# Designing a minibinder for a DUF2188 domain-containing protein

An arginine on a loop stands out in the binding site of this target, a DUF2188 domain-containing protein. The starting design, a 76-residue minibinder, meets it in three ways: with a salt bridge, a backbone hydrogen bond and an aromatic ring. All structures and changes in binding described here are predictions, not measurements.

Target sequence: MPFYKVWYSNKSEPLEFSSASRVPDAQILERVFAHENLTADAASTLGQRIAANNLGPVRYTEDEGEPYTIE

Starting binder: VSDLRDLSPALREALLAAIRESQPPRGFTDEELEEIFRQDVRRGLPPSPEAMLAYYRLMARRARRRARRRARRAAQ

That arginine is target R22. Every swap is in the binder, and each variant is built on the best design so far and compared with it.

## 1. L58->R + M59->E

In helix 3, binder L58 rests against target T45 and binder M59 against target L46. With both made charged, the variant ranks better and becomes the best design so far.

Neither new residue holds a steady target contact, although binder R26 gains a hydrogen bond to target Y4. These positions evidently accept polar side chains, but the local contacts do not explain the gain.

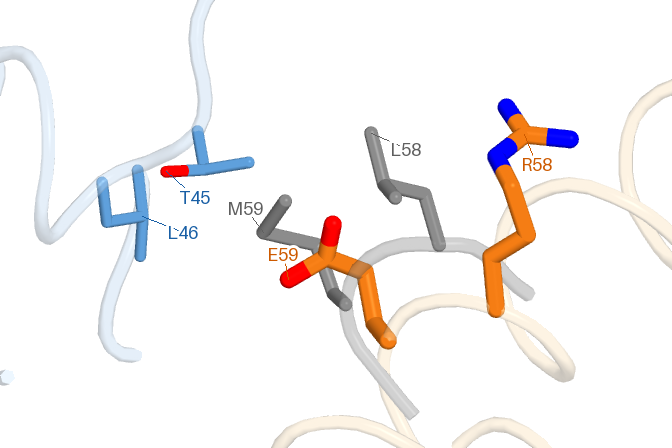
L58->R and M59->E near target T45 and L46, with old side chains gray, new ones orange and target residues blue. These views use one predicted model apiece and draw its polar contacts as dashes; the text goes by what most predictions agree on, which may be fewer bonds.

## 2. P25->E + Y55->W

Binder P25, in the loop before helix 2, grazes target Y68, while Y55 in helix 3 has no steady partner. Predicted binding is far weaker, and both swaps are dropped.

The binder cannot be placed reliably. Losing proline may loosen the loop, or tryptophan may be hard to accommodate in this particular design.

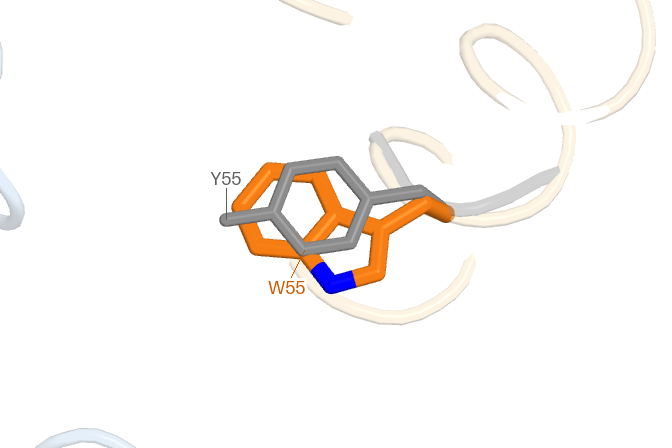
Y55->W overlaid on the earlier pose, with no target residue near enough to draw.

## 3. L45->R + P46->F + Y55->W

Binder L45 and P46 lie in the loop between helices 2 and 3 and, like Y55, make no lasting target contact. The variant comes out far behind in the prediction and is discarded.

No dependable complex shows why. Even residues without steady contacts can matter, perhaps by shaping the binder.

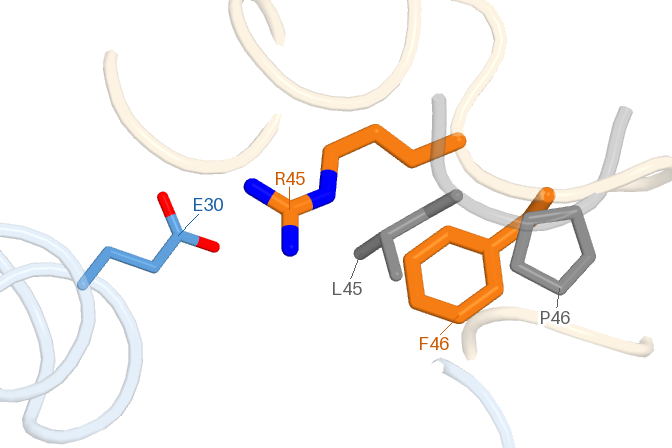
L45->R and P46->F overlaid on the earlier pose, with target E30.

## 4. P25->E + L45->R

Two binder loops each receive a charge, at P25, which brushes target Y68, and at L45, which has no regular partner. Predicted affinity decreases sharply, so variant 1 remains the best design so far.

The docking is uncertain. Since binder Y55 is unchanged, tryptophan cannot account for every loss seen up to here.

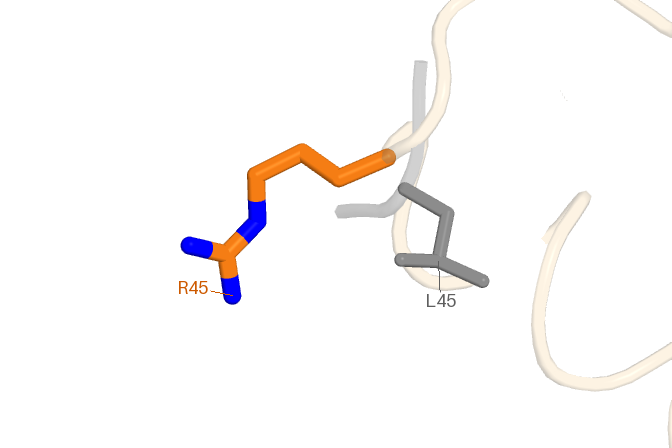
L45->R overlaid on the earlier pose, with no target residue in drawing range.

## 5. R26->W + F28->Y

Binder R26 reaches from its loop to form salt bridges with target D25 and E62. It also hydrogen-bonds to target Y4 and Y60, makes backbone-mediated bonds with R22 and V23, and lies against Y60 and Y68. Binder F28 leans on target R22. The variant ranks far worse and is set aside.

No trustworthy arrangement emerges. Tryptophan cannot reproduce arginine's charge or its spread of hydrogen bonds, a likely cause, although the new tyrosine hydroxyl may contribute.

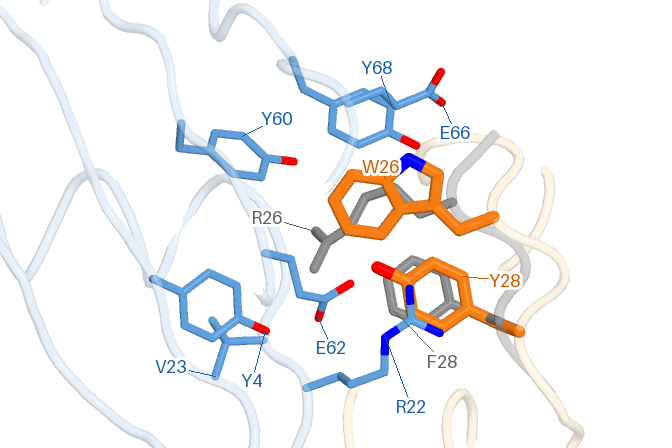
R26->W and F28->Y overlaid on the earlier pose, among target residues including R22, Y60, E62 and Y68.

## 6. P25->E + R57->A + R66->L

Binder P25 lightly touches target Y68. In helix 3, R57 has no stable target contact, and R66 lies against target E71. The modelled interaction gets much weaker, and nothing is kept.

The new contacts are unresolved. Removing a positive charge beside target E71 could hurt, but so could either accompanying swap.

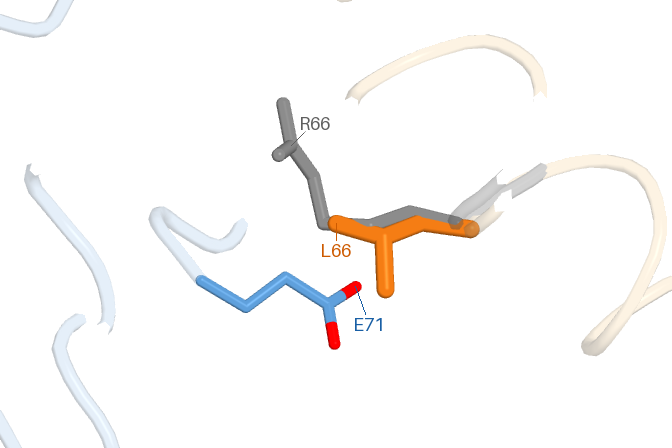
R66->L overlaid on the earlier pose beside target E71.

## 7. Q39->V + R66->L

Binder Q39, in helix 2, hydrogen-bonds to target S21 and Q27, and binder R66 meets target E71. This pair ranks worse and is not retained.

The binder's placement is again doubtful. Neither valine nor leucine offers a side-chain hydrogen bond, which plausibly suits these polar partners poorly.

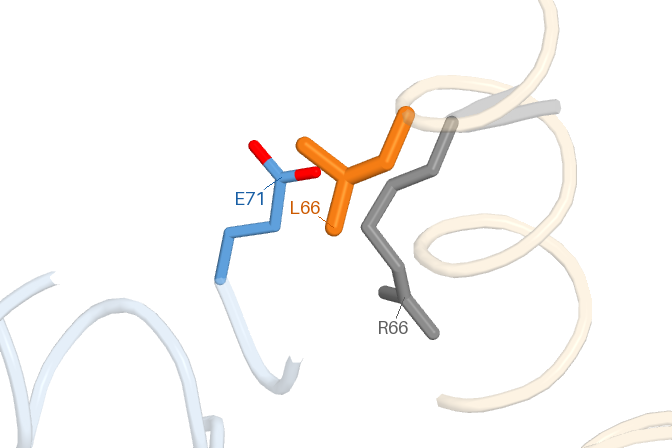
R66->L beside target E71.

## 8. F28->L + E32->K

Binder F28 and E32 both press against target R22, with E32 forming a salt bridge from helix 2. Predicted binding is much weaker, so both original residues stay.

There is no reliable structure to inspect. Lysine would turn attraction to target R22 into repulsion, and leucine lacks a flat ring to lay against arginine. Either could explain the loss.

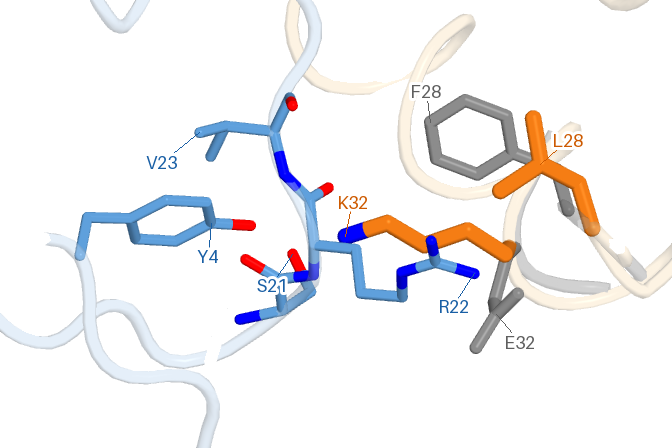
F28->L and E32->K overlaid on the earlier pose, with target Y4, S21, R22 and V23.

## 9. F28->L + I36->M + R43->H

Binder F28 contacts target R22. Along helix 2, I36 sits on target P24, while R43 touches target Q27 and forms a salt bridge with target E30. The combination falls far behind in the prediction and is dropped.

Its geometry is unsettled. Disturbed packing around target R22 and P24 is one possible cause, and the mostly neutral histidine is another.

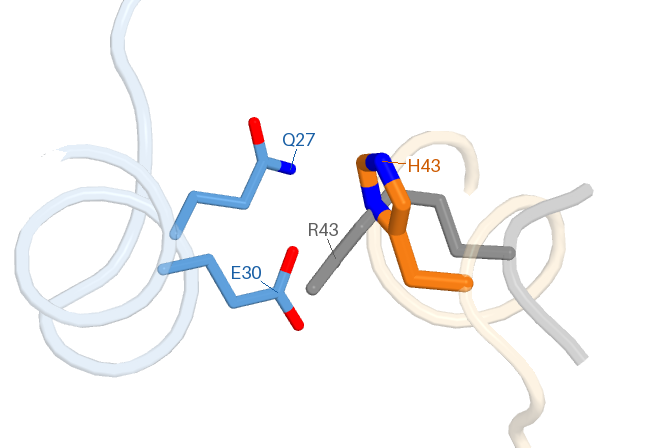
R43->H overlaid on the earlier pose near target Q27 and E30.

## 10. Q39->Y + R70->K

Binder Q39 bonds to target S21 and Q27, and R70 in helix 3 forms a salt bridge with target E71. A large decrease in predicted affinity follows, and neither swap is kept.

No clear binding mode appears. Lysine preserves the charge, so tyrosine's bulk is the more natural suspect, though it is not tested alone.

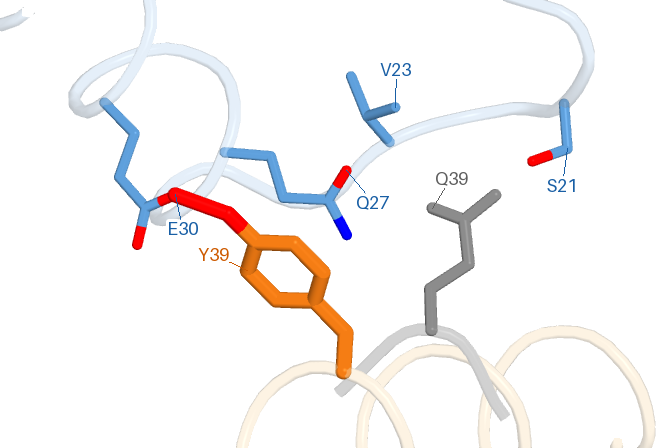
Q39->Y with target S21, V23, Q27 and E30.

## 11. Q23->N + F28->W

Binder loop residue Q23 lies against target P24 and D25 and hydrogen-bonds to the D25 backbone. Binder F28 covers target R22. The variant ranks far worse, leaving variant 1 in place.

The complex is poorly defined. Asparagine may be too short to reach the target backbone, and tryptophan may be too large for phenylalanine's space.

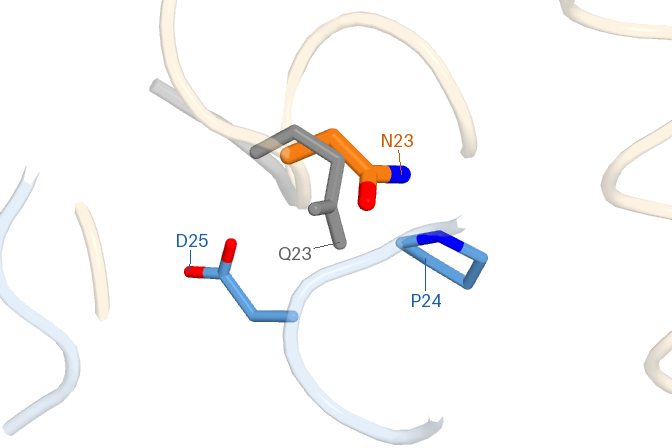
Q23->N overlaid on the earlier pose beside target P24 and D25.

## 12. P46->F + R62->E

Binder P46 has no steady partner, while R62 in helix 3 rests on target T45. The variant comes out ahead in the prediction, and both swaps are carried forward.

Binder F46 makes no lasting contact, and E62 only skims target T45. However, binder R58 now touches T45 and hydrogen-bonds to the target backbone at A43, while binder E59 bonds to it at L46. Binder R26 loses its bond to target Y4, and binder R43 its packing against target Q27. Glutamate may help orient R58, one helical turn away, but neither swap can be credited separately.

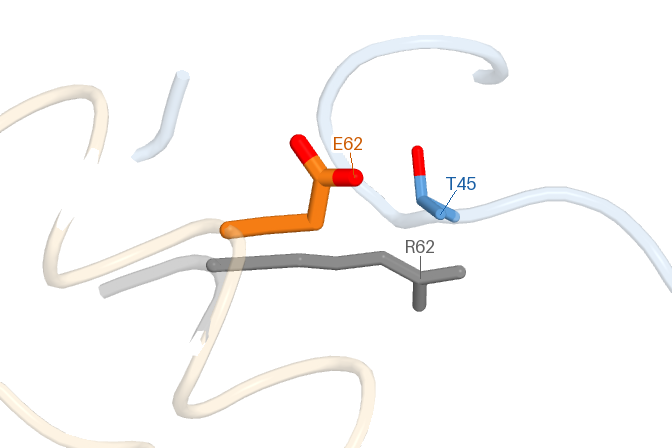
R62->E beside target T45.

## 13. F28->Y + E59->F + R66->L

Binder F28 meets target R22, binder E59 touches target L46 and bonds to its backbone, and binder R66 contacts target E71. The modelled interaction becomes far weaker, so variant 12 stands.

The binder finds no convincing position. Phenylalanine cannot accept a hydrogen bond as glutamate does, but both other swaps also appear in earlier losses.

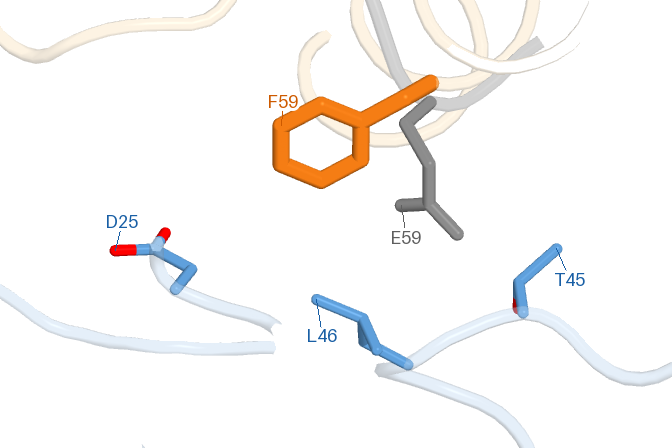
E59->F overlaid on the earlier pose, with target D25, T45 and L46.

## 14. P25->E + Y55->W

The pair from variant 2 returns on the updated binder, where P25 still grazes target Y68 and Y55 now brushes target A26 and L46. Predicted affinity decreases steeply, and the pair is discarded.

No reliable contacts explain this. The changes from variant 12 are not enough to accommodate these two swaps.

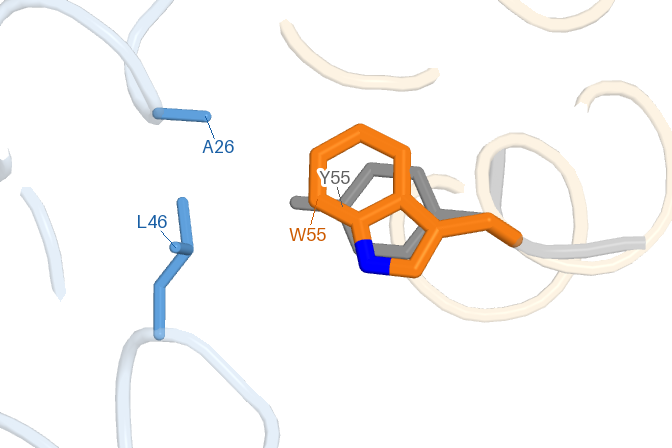
Y55->W overlaid on the earlier pose near target A26 and L46.

## 15. P25->E + L45->R + Y55->W

Binder P25 has a glancing contact with target Y68, as binder Y55 does with target A26 and L46. Binder L45 has no steady one. Predicted binding is stronger, making this the best design so far.

Binder W55 nestles against target A26, A43 and L46 and hydrogen-bonds to the S44 backbone, using both its broad ring and its polar character. Binder R45 forms a salt bridge with target E30 despite nearby target R49. Binder E25 takes over from binder P24 against target Y68. Binder Q23 gains a hydrogen bond to target D25, while binder R70 loses its salt bridge.

Only L45->R separates this from variant 14, so arginine makes the difference here. Yet it also appears in variants 3 and 4, which suggests that the swaps depend on one another and possibly on the updated binder.

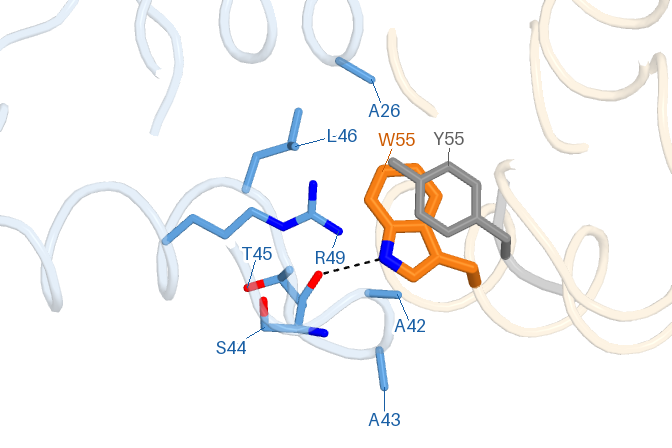
Y55->W among target residues including A26, A43, S44 and L46.

## 16. E32->V + I36->M + E59->S

Binder E32 pairs with target R22, binder I36 rests on target P24, and binder E59 touches target T45 and L46, bonding to the latter's backbone. The result ranks far worse, and variant 15 is retained.

The new interface is uncertain. Valine cannot form the salt bridge, serine may not reach the backbone, and methionine may fit less snugly than isoleucine.

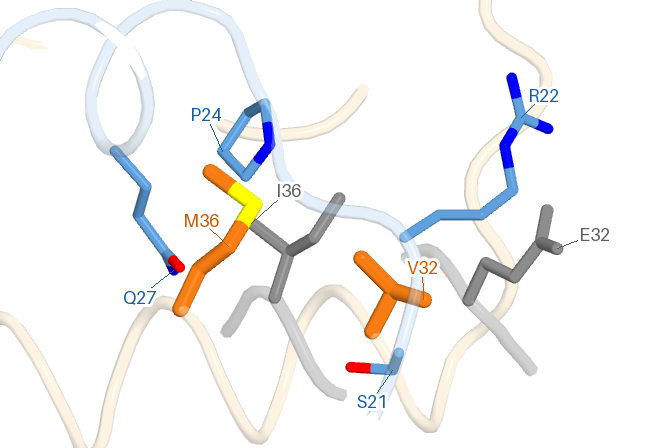
E32->V and I36->M with target S21, R22, P24 and Q27.

## 17. Q39->E + R43->L

Binder Q39 now only brushes target Q27, while binder R43 keeps its salt bridge to target E30. Predicted affinity increases, and both swaps are adopted.

Binder L43 has no steady contact, but helix 2 engages target Q27 more fully: E39 lies against it, and D40 and the I36 backbone hydrogen-bond to it. Binder F28 gains contact with target V23. Packing is lost between binder E25, R26 and E59 and target Y68, Y60 and T45, respectively. With binder R45 already paired to target E30, R43 may have become dispensable.

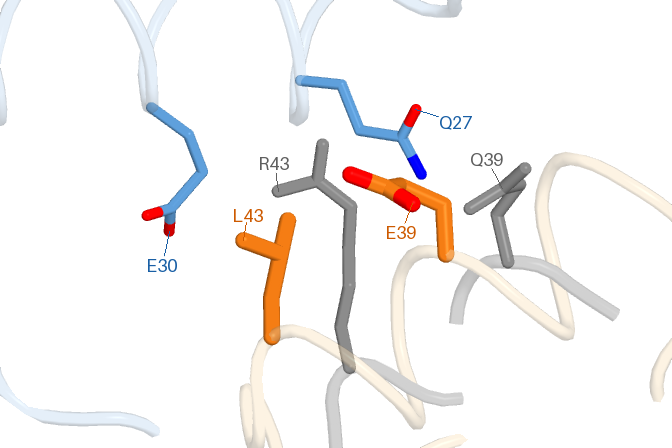
Q39->E and R43->L near target Q27 and E30.

## 18. R26->G + F28->Y

Binder R26 bonds with target R22, V23, Y60 and E62 and lies against Y68. Binder F28 spans target R22, V23 and P24. The variant comes out far behind in the prediction and is dropped.

It has no dependable placement. Glycine removes the whole side chain and probably loosens the loop, although, as in variant 5, the tyrosine may share responsibility.

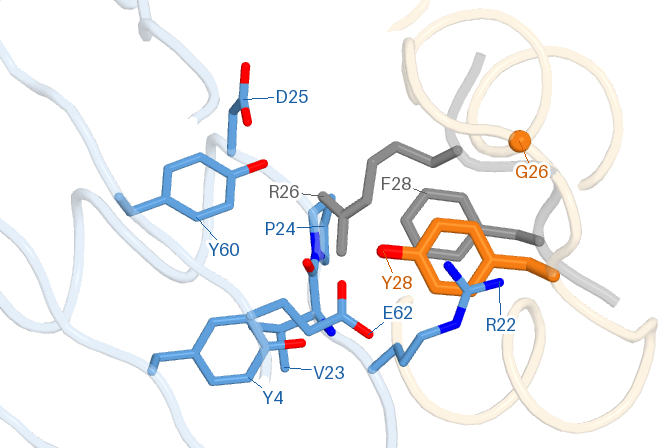
R26->G and F28->Y overlaid on the earlier pose, among target residues including R22, V23, Y60 and E62.

## What this target wants from a binder

Variant 17 is the best design overall. It ranks far better than the start, and its interface is predicted with confidence. It carries P25->E + Q39->E + R43->L + L45->R + P46->F + Y55->W + L58->R + M59->E + R62->E.

Final binder: VSDLRDLSPALREALLAAIRESQPERGFTDEELEEIFREDVRLGRFPSPEAMLAWYRREAREARRRARRRARRAAQ

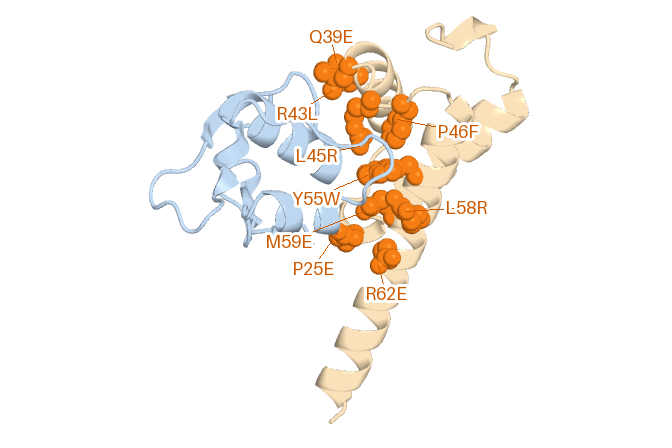
The final complex, with the target pale blue, the binder pale orange and side chains that differ from the start as orange spheres.

The predictions favor preserving the grip around target R22 to D25. On the binder, that means glutamine at 23 for hydrogen bonds, arginine at 26 reaching target Y60 and E62, phenylalanine at 28 and isoleucine at 36 for packing, and an acid at 32 facing target R22.

They also favor polar side chains at binder 39 and 40 around target Q27, and arginine at 45 opposite target E30, combined with tryptophan at 55 and glutamate at 25. Long polar residues at binder 58 and 59 reach the target backbone, and arginines at 66 and 70 meet target E71.

They disfavor variants that replace binder R26, F28 or E32, put valine or tyrosine at 39 or leucine at 66, or include only two of the swaps at 25, 45 and 55. Because the swaps come in groups, these preferences are firmer for combinations than for any single residue.